Designing a minibinder against a glycerol dehydratase reactivation factor

The target was the small subunit of the glycerol dehydratase reactivation factor from Thermincola.

Target sequence: MNMEQELERRPVISLLRPRGLDADRKFSKLVSAIKAGMEEESVPWLEGEEEGALSAAELALRGARQSRLGVGIGIDPACSIAVYFNRGENSEPLFLLSADWASEKVARLVGTNAARLVKKIPFKDLAGLGHKQ

Starting binder sequence: MITLEEFKEKLKEVLKSAEEDKLSAESEEKVEEMILYAIDKGESKEVRKLLSVAFTLIVVAEVSDEEKRKEIREVIKEILEQILKLVEEEEQ

Here is the predicted structure of the unmutated complex.
């Protein structure tokens, strides 16, 4: 990724999920709940599909790396959910929920919390990628 | 961005909320701010990991029944107390 591409995109939350599973009712409801949480906070998001057997944490990290804000959400085929805030070498998951605890209520809160995180990022940090020197 | 004093105040407020069975969206927000502080200030990997676990458990507690929530709240308290201990040791 180069600096010009980063400057041209809005700061958005990146939600990554596996390709397929649109007919899986549980999976589809959880994805919809995450989106609803972000929309309730009026924060834009982009959804992407990934191939392969990536875990929720791996998907979230990839999403965070694609996001200008460094915020990614991942959900895997087992319905585990993760959120990453990628800031340099010391990125740790903000949130890592096993499938046993994944519910529509929790998924909605995941979306809400990711959106609130975005709102806490200072405007200077959002603009800093093209800033001076 | 919050200060170290605000970090410790928020930590103690969440501890009180866990103790009183009052974990809420406000508790979630406080821990998010603490996580952002920890990332920005380069707090240890252990502190950042403990904050992530506490945050996850708070979210789960909010949707759990009373018996499960009681168990989770005790774990949250232990984690927050450990975070405070680690942060205060690093001040010295």
């Amino acid at each position: 990724m180069n600096m010009e591409q980063e400057l041209e995109r809005r700061p958005v939350i990146s939600l990554l999920r596996p390709r397929g599973l649109d007919a899986d009712r549980k999976f589809s409801k959880l994805v919809s709940a995450i989106k609803a949480g972000m929309e309730e906070e009026s924060v834009p998001w982009l959804e992407g599909e990934e191939e392969g057997a990536l875990s929720a944490a791996e998907l979230a990290l990839r999403g965070a790396r694609q996001s200008r804000l460094g915020v990614g959400i991942g959900i895997d085929p087992a319905c585990s959910i993760a959120v990453y805030f990628n800031r340099g070498e010391n990125s740790e998951p903000l949130f890592l929920l096993s499938a046993d605890w994944a519910s529509e209520k929790v998924a909605r809160l995941v979306g809400t919390n990711a959106a609130r995180l975005v709102k806490k990022i200072p405007f200077k940090d959002l603009a800093g990628l093209g800033h001076k020197q | 961005m919050i200060t170290l004093e605000e970090f410790k105040e928020k930590l103690k407020e969440v501890l009180k909320s866990a103790e009183e069975d009052k974990l809420s969206a406000e508790s979630e927000e406080k821990v998010e701010e603490m996580i952002l502080y920890a990332i920005d200030k380069g707090e240890s990997k252990e502190v950042r990991k403990l904050l992530s676990v506490a945050f996850t458990l708070i979210v789960v507690a909010e949707v759990s029944d009373e018996e499960k929530r009681k168990e989770i709240r005790e774990v949250i308290k232990e984690i927050l107390e450990q975070i405070l201990k680690l942060v205060e040791e690093e001040e010295q």

Nothing here was measured: all structures and binding effects are computational predictions.

The first design combined E29W and K68V. The binder's Glu29 had grazed target Lys120, while its Lys68 lay against target Trp101. Modelled with the target, the variant was seemingly a weaker binder than the start. It could not be placed reliably, and neither change could be blamed individually.

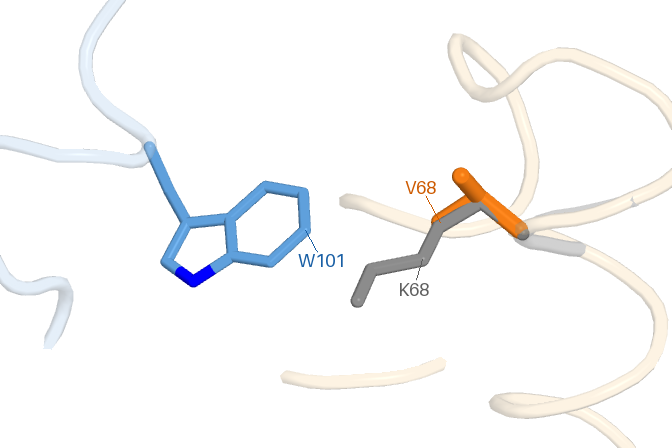
K68V beside target Trp101, overlaid on the earlier pose, with the old side chain gray, the new one orange and the target blue. Throughout, dashed lines are the polar contacts of just the one model drawn; the description keeps to bonds found in a majority of the models.

The next design paired E29Q with E32A. Binder Glu32 had touched target Asn113 and formed a salt bridge with Lys120, near binder Glu29. The predicted grip was looser than the starting design's. No dependable pose emerged, perhaps because acidic partners for the lysine were removed and alanine was too small to compensate.

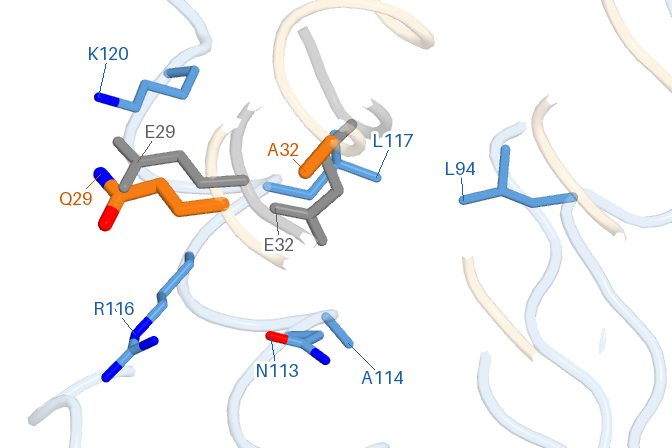
E32A and E29Q with target Asn113, Arg116, Leu117 and Lys120.

F55L changed a residue in the binder's third helix that had rested against target Phe95 and Asn113. Once it was introduced, the predicted interaction strengthened greatly. Leu55 kept Phe95 and traded Asn113 for Leu94, suggesting that a smaller, branched side chain fitted this hydrophobic stretch of target strand better. This became the best design so far.

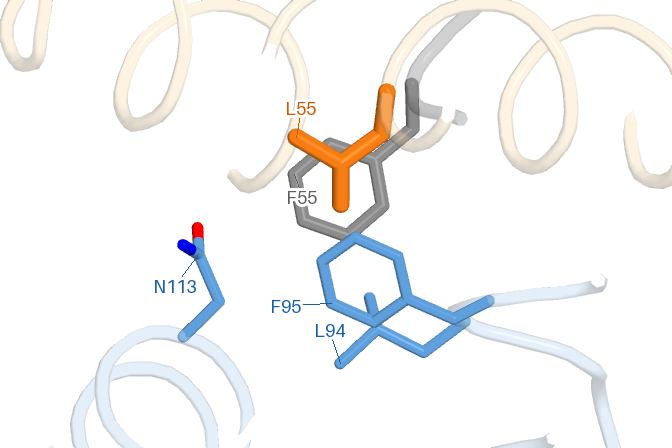
F55L with target Leu94, Phe95 and Asn113.

A turn further along, V59L replaced a valine nestled against target Phe95, Val106 and Leu109. The modelled variant was a much weaker binder. Leu59 exchanged Val106 for Asn113, and distant contacts disappeared, including the salt bridge from binder Glu32 to target Lys120. The longer side chain probably nudged the binder out of position.

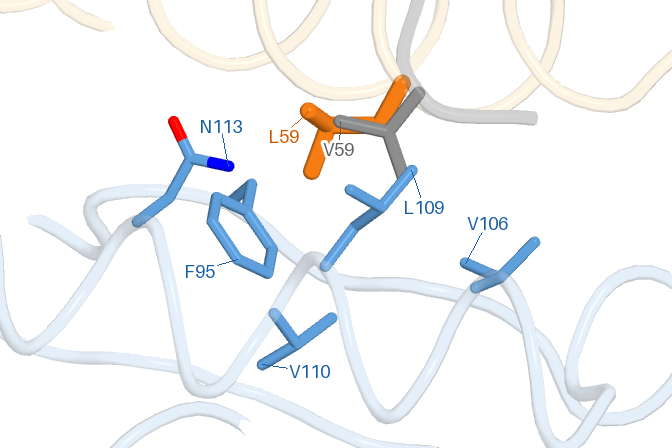
V59L with target Phe95, Val106, Leu109 and Asn113.

I39S and V63G came together. Binder Ile39 had contacted target Phe85, Arg87 and Glu92, and binder Val63 had leaned on target Lys105. The computed grip was far looser than before, and the placement uncertain. Both changes removed nonpolar surface, and glycine also tends to destabilize helices.

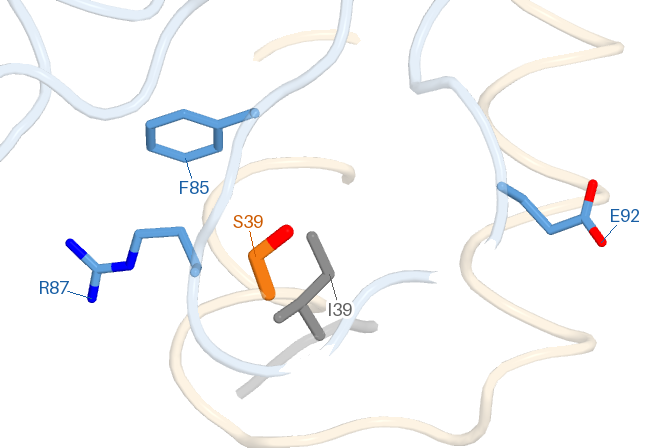
I39S with target Phe85, Arg87 and Glu92.

I39S was then paired with E32I. In the best design so far, binder Glu32 formed salt bridges with target Arg116 and Lys120, while Ile39 sat by target Phe85, Arg87 and Glu92. With these changes, the predicted interaction strengthened greatly. Ile32 lay against target Asn113, Leu117 and Lys120, and Ser39 kept its predecessor's neighbours while hydrogen-bonding to Arg87. Binder Glu33 now paired with target Lys120, so position 32 apparently gained hydrophobic contact without leaving that charge unmatched. Both changes were carried forward, making V63G the likelier culprit in the preceding design.

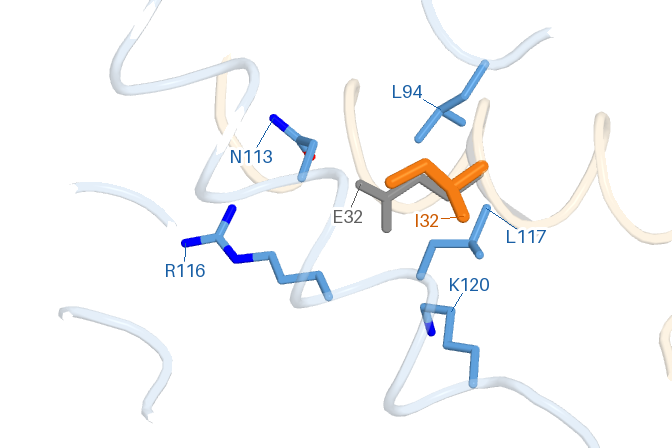
E32I with target Asn113, Arg116, Leu117 and Lys120.

E33W and S52Y replaced the binder's Glu33, the partner of target Lys120, and Ser52, which sat against target Pro93 and Leu94. In the model, this was a much weaker binder, with no trustworthy pose. Tryptophan cannot supply the salt bridge, and tyrosine may have been too large so near the target strand.

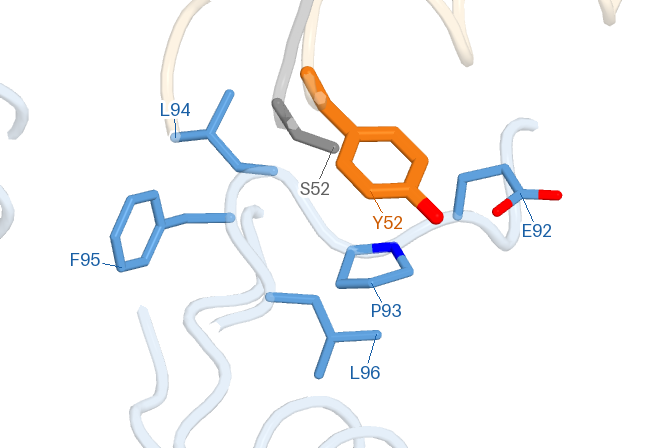
S52Y with target Pro93, Leu94 and Phe95.

V59L was tried again on the current background, where the valine touched target Phe95 and Leu109. The predicted grip was looser than that of the best design so far. Leu59 added target Val110, but binder Val60 lost target Val106. In both backgrounds, the extra bulk seemed to cost contacts elsewhere.

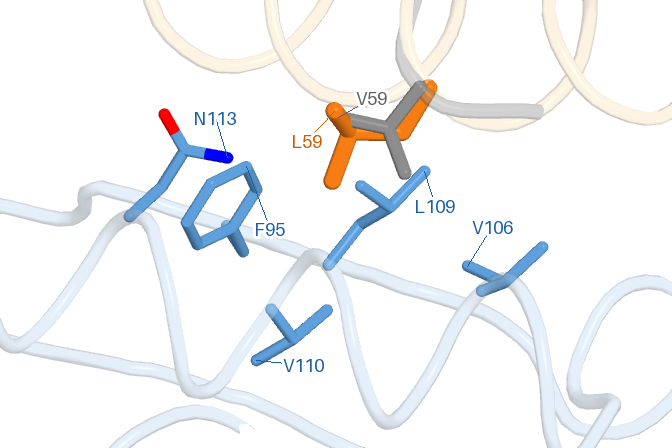
V59L with target Phe95, Val106, Leu109 and Val110.

E28P removed a binder glutamate that hydrogen-bonded to target Asn113 and paired with Arg116. The computed interaction persisted essentially unaltered. Pro28 only brushed Asn113, but binder Glu29 took over the bridge to Arg116 and binder Glu62 reached target Leu109, which may have offset the loss. The change was not kept.

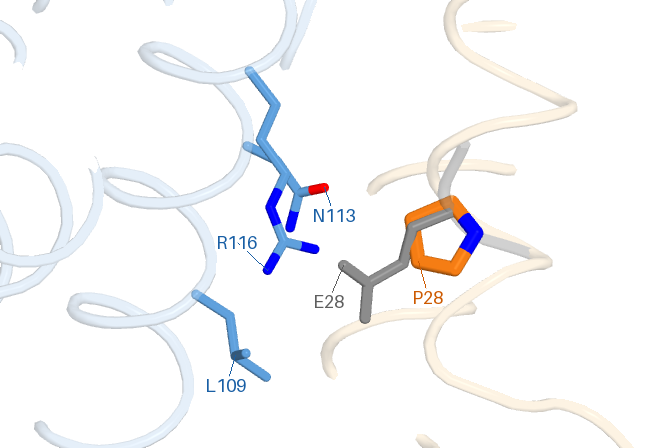
E28P with target Leu109, Asn113 and Arg116.

Next came L36I with S39R. Binder Leu36 had touched target Phe85 and Lys120, and Ser39 had hydrogen-bonded to target Arg87. The modelled variant was a far weaker binder. Ile36 lost Phe85, while Arg39 left Arg87 and bonded to the backbone of target Phe85 and Glu92. Lost hydrophobic contact or a bulky positive group near Arg87 could each have contributed.

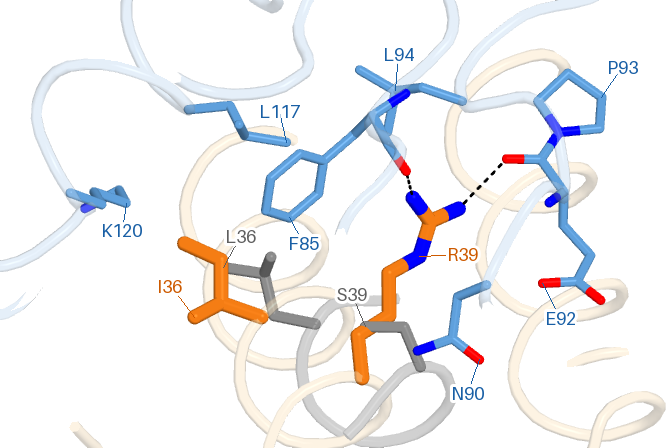
S39R and L36I with target Phe85, Glu92 and Lys120.

E33F and V63I altered the binder residues facing target Lys120 and Lys105, respectively. The predicted grip was looser than before. Phe33 still touched Lys120 but could not form the salt bridge, and Ile63 added target Val106. That extra contact apparently did not make up for the lost charge pair, although the changes were not separated.

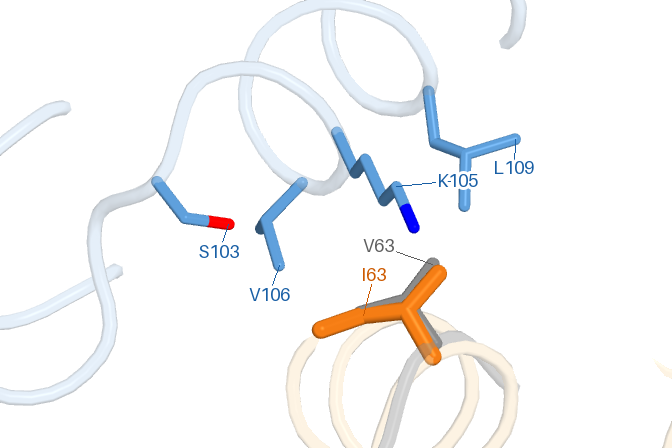
V63I with target Lys105, Val106 and Leu109.

E26L was combined with R48K. Binder Glu26 had no consistent target contact, whereas Arg48 formed a salt bridge with target Glu92. Once these were introduced, the predicted interaction strengthened. Leu26 stayed off the interface and Lys48 kept the bridge. Binder Thr56 gained contact with target Leu96, while binder Ser39 lost its hydrogen bond to target Arg87. The contacts offered no clear explanation, but this became the best design so far.

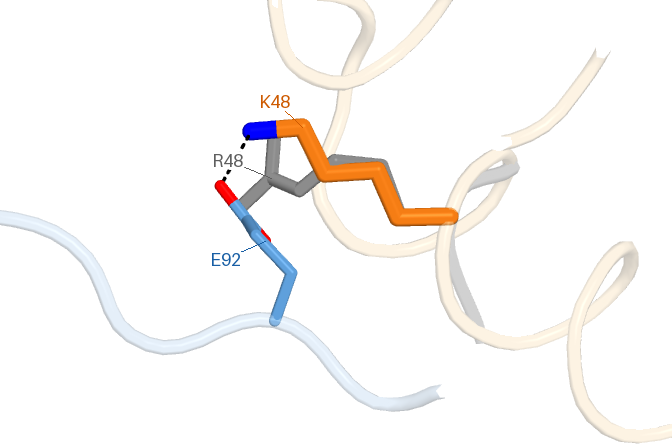
R48K with target Glu92.

I32N replaced the isoleucine lying against target Asn113, Leu117 and Lys120. The variant was predicted to be a much weaker binder and could not be positioned with confidence. Asparagine is similar in size but polar, so the hydrophobic character of Ile32 probably mattered. It also lacks the charge that had let the original glutamate form salt bridges.

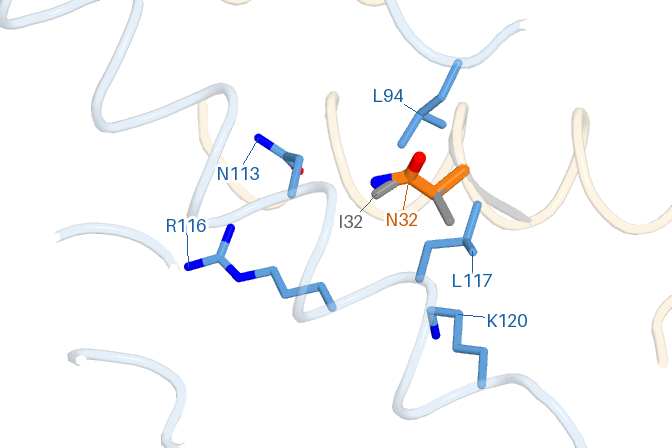
I32N overlaid on the earlier pose, with target Asn113, Leu117 and Lys120.

K48R restored the arginine opposite target Glu92, alongside V60L, which replaced a valine touching target Trp101 and Val106. The computed grip was looser than before. Arg48 kept the salt bridge, but Leu60 lost Val106, and binder Thr56 lost its hydrogen bond to the backbone of target Leu96. Leucine may have lifted the helix, though the arginine could share responsibility.

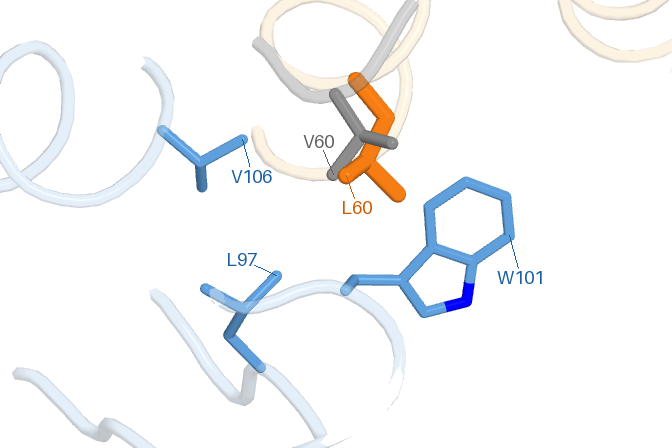
V60L with target Leu97, Trp101 and Val106.

E28A and V63H changed the binder's glutamate contacting target Asn113 and Arg116 and its valine beside target Lys105. The predicted interaction weakened sharply, leaving no reliable pose. Since proline had been tolerated at position 28, the larger, more polar histidine was the likelier cause, though it was not tested alone.

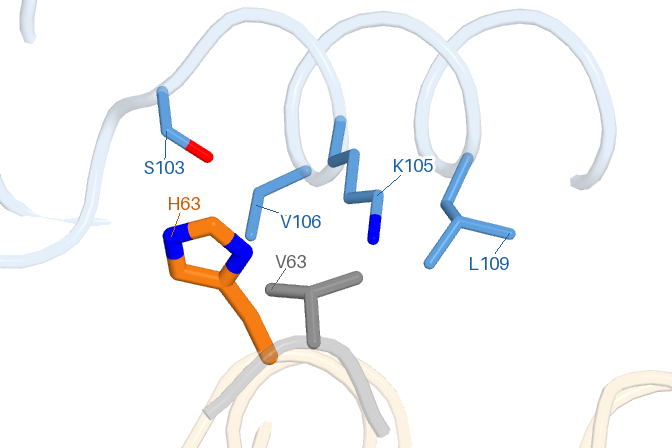
V63H with target Lys105, Val106 and Leu109.

T56F came with V63W. Binder Thr56 had touched target Leu96 and Leu97 and hydrogen-bonded to the Leu96 backbone, while Val63 rested on target Lys105. The modelled variant was a far weaker binder, and its placement was unresolved. Phenylalanine cannot make that hydrogen bond, and either aromatic side chain could have crowded the interface.

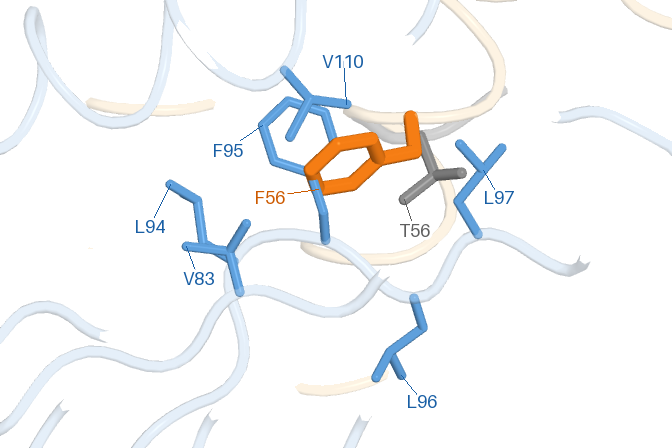
T56F overlaid on the earlier pose, with target Phe95, Leu96 and Leu97.

E29D shortened a binder side chain that by now formed a salt bridge with target Lys120. The predicted grip was about as tight as before. Asp29 kept the bridge, presumably because the flexible lysine could reach either acid. Glutamate was retained.

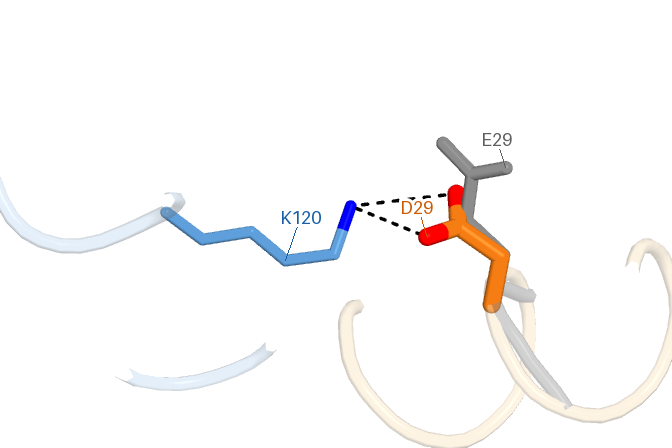
E29D with target Lys120.

E28D and V60A shortened the binder residue facing target Asn113 and Arg116 and the one facing target Trp101 and Val106. With both introduced, the computed interaction weakened greatly, and no convincing pose was found. Alanine may have left a hydrophobic gap, although a contribution from the aspartate could not be excluded.

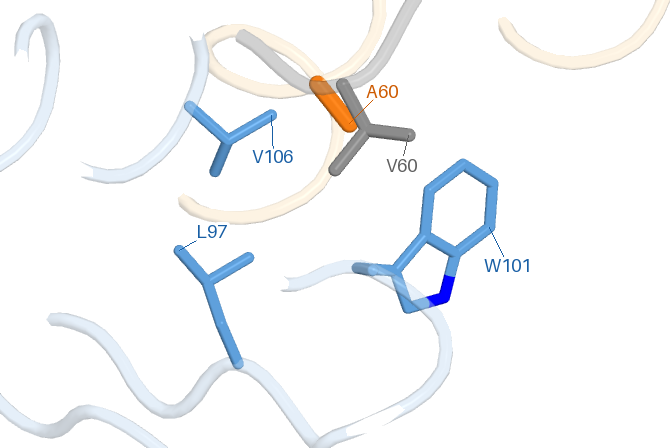
V60A with target Leu97, Trp101 and Val106.

A25Q was paired with D40Q. Binder Ala25 had only skimmed target Arg116, and Asp40 had formed a salt bridge with target Arg87. In the model, the variant was seemingly a weaker binder. Gln25 hydrogen-bonded to Arg116, but binder Glu28 lost its bridge to that arginine, and Gln40 made no lasting contact. Exchanging charge pairs for neutral hydrogen bonds was probably a poor trade.

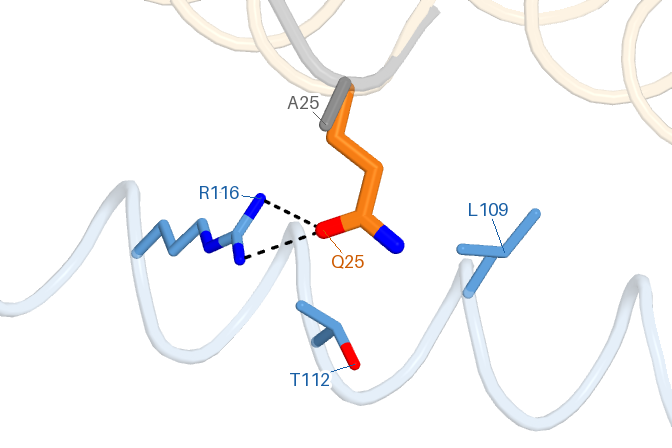
A25Q with target Leu109, Thr112 and Arg116.

The best design overall carried E26L, E32I, I39S, R48K and F55L. It was predicted to bind far better than the start, with a confidently modelled interface.

Final binder sequence: MITLEEFKEKLKEVLKSAEEDKLSALSEEKVIEMILYASDKGESKEVKKLLSVALTLIVVAEVSDEEKRKEIREVIKEILEQILKLVEEEEQ

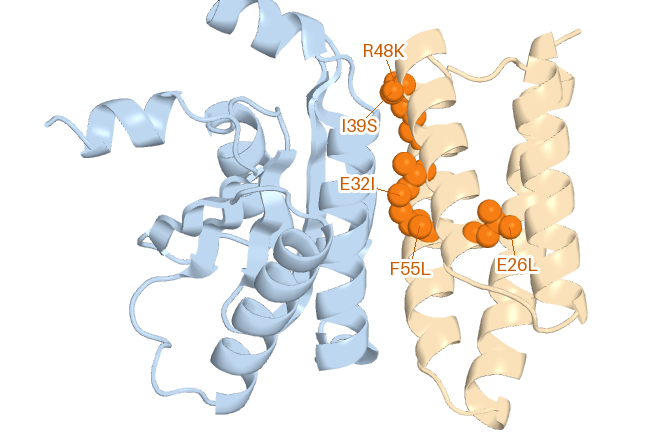
The final complex, with the target pale blue, the binder pale orange and side chains differing from the start as orange spheres.

The predictions favor closely fitted aliphatic side chains on the binder's second and third helices. The clearest evidence was for leucine at 55 against target Leu94 and Phe95, isoleucine at 32 against target Leu117, and valine rather than leucine at 59. Evidence from paired changes also supports binder Leu36 by target Phe85, Val60 by target Trp101 and Val106, and Val63 by target Lys105. Small polar residues seem suited to positions 39, 52 and 56, with Thr56 bonding to the backbone of target Leu96.

Around that core, the models favor complementary charges: binder acids at 29 and 33 for target Lys120, an acid at 40 for target Arg87, and lysine at 48 for target Glu92. Binder Glu28 paired with target Arg116 but appeared replaceable when a neighbouring acid took over. The predictions argue against asparagine at 32 and extra bulk at 59 and, less directly, against large aromatics at 52, 56 or 63, trimming the valines at 60 or 63, and neutralizing the acids at 33 or 40.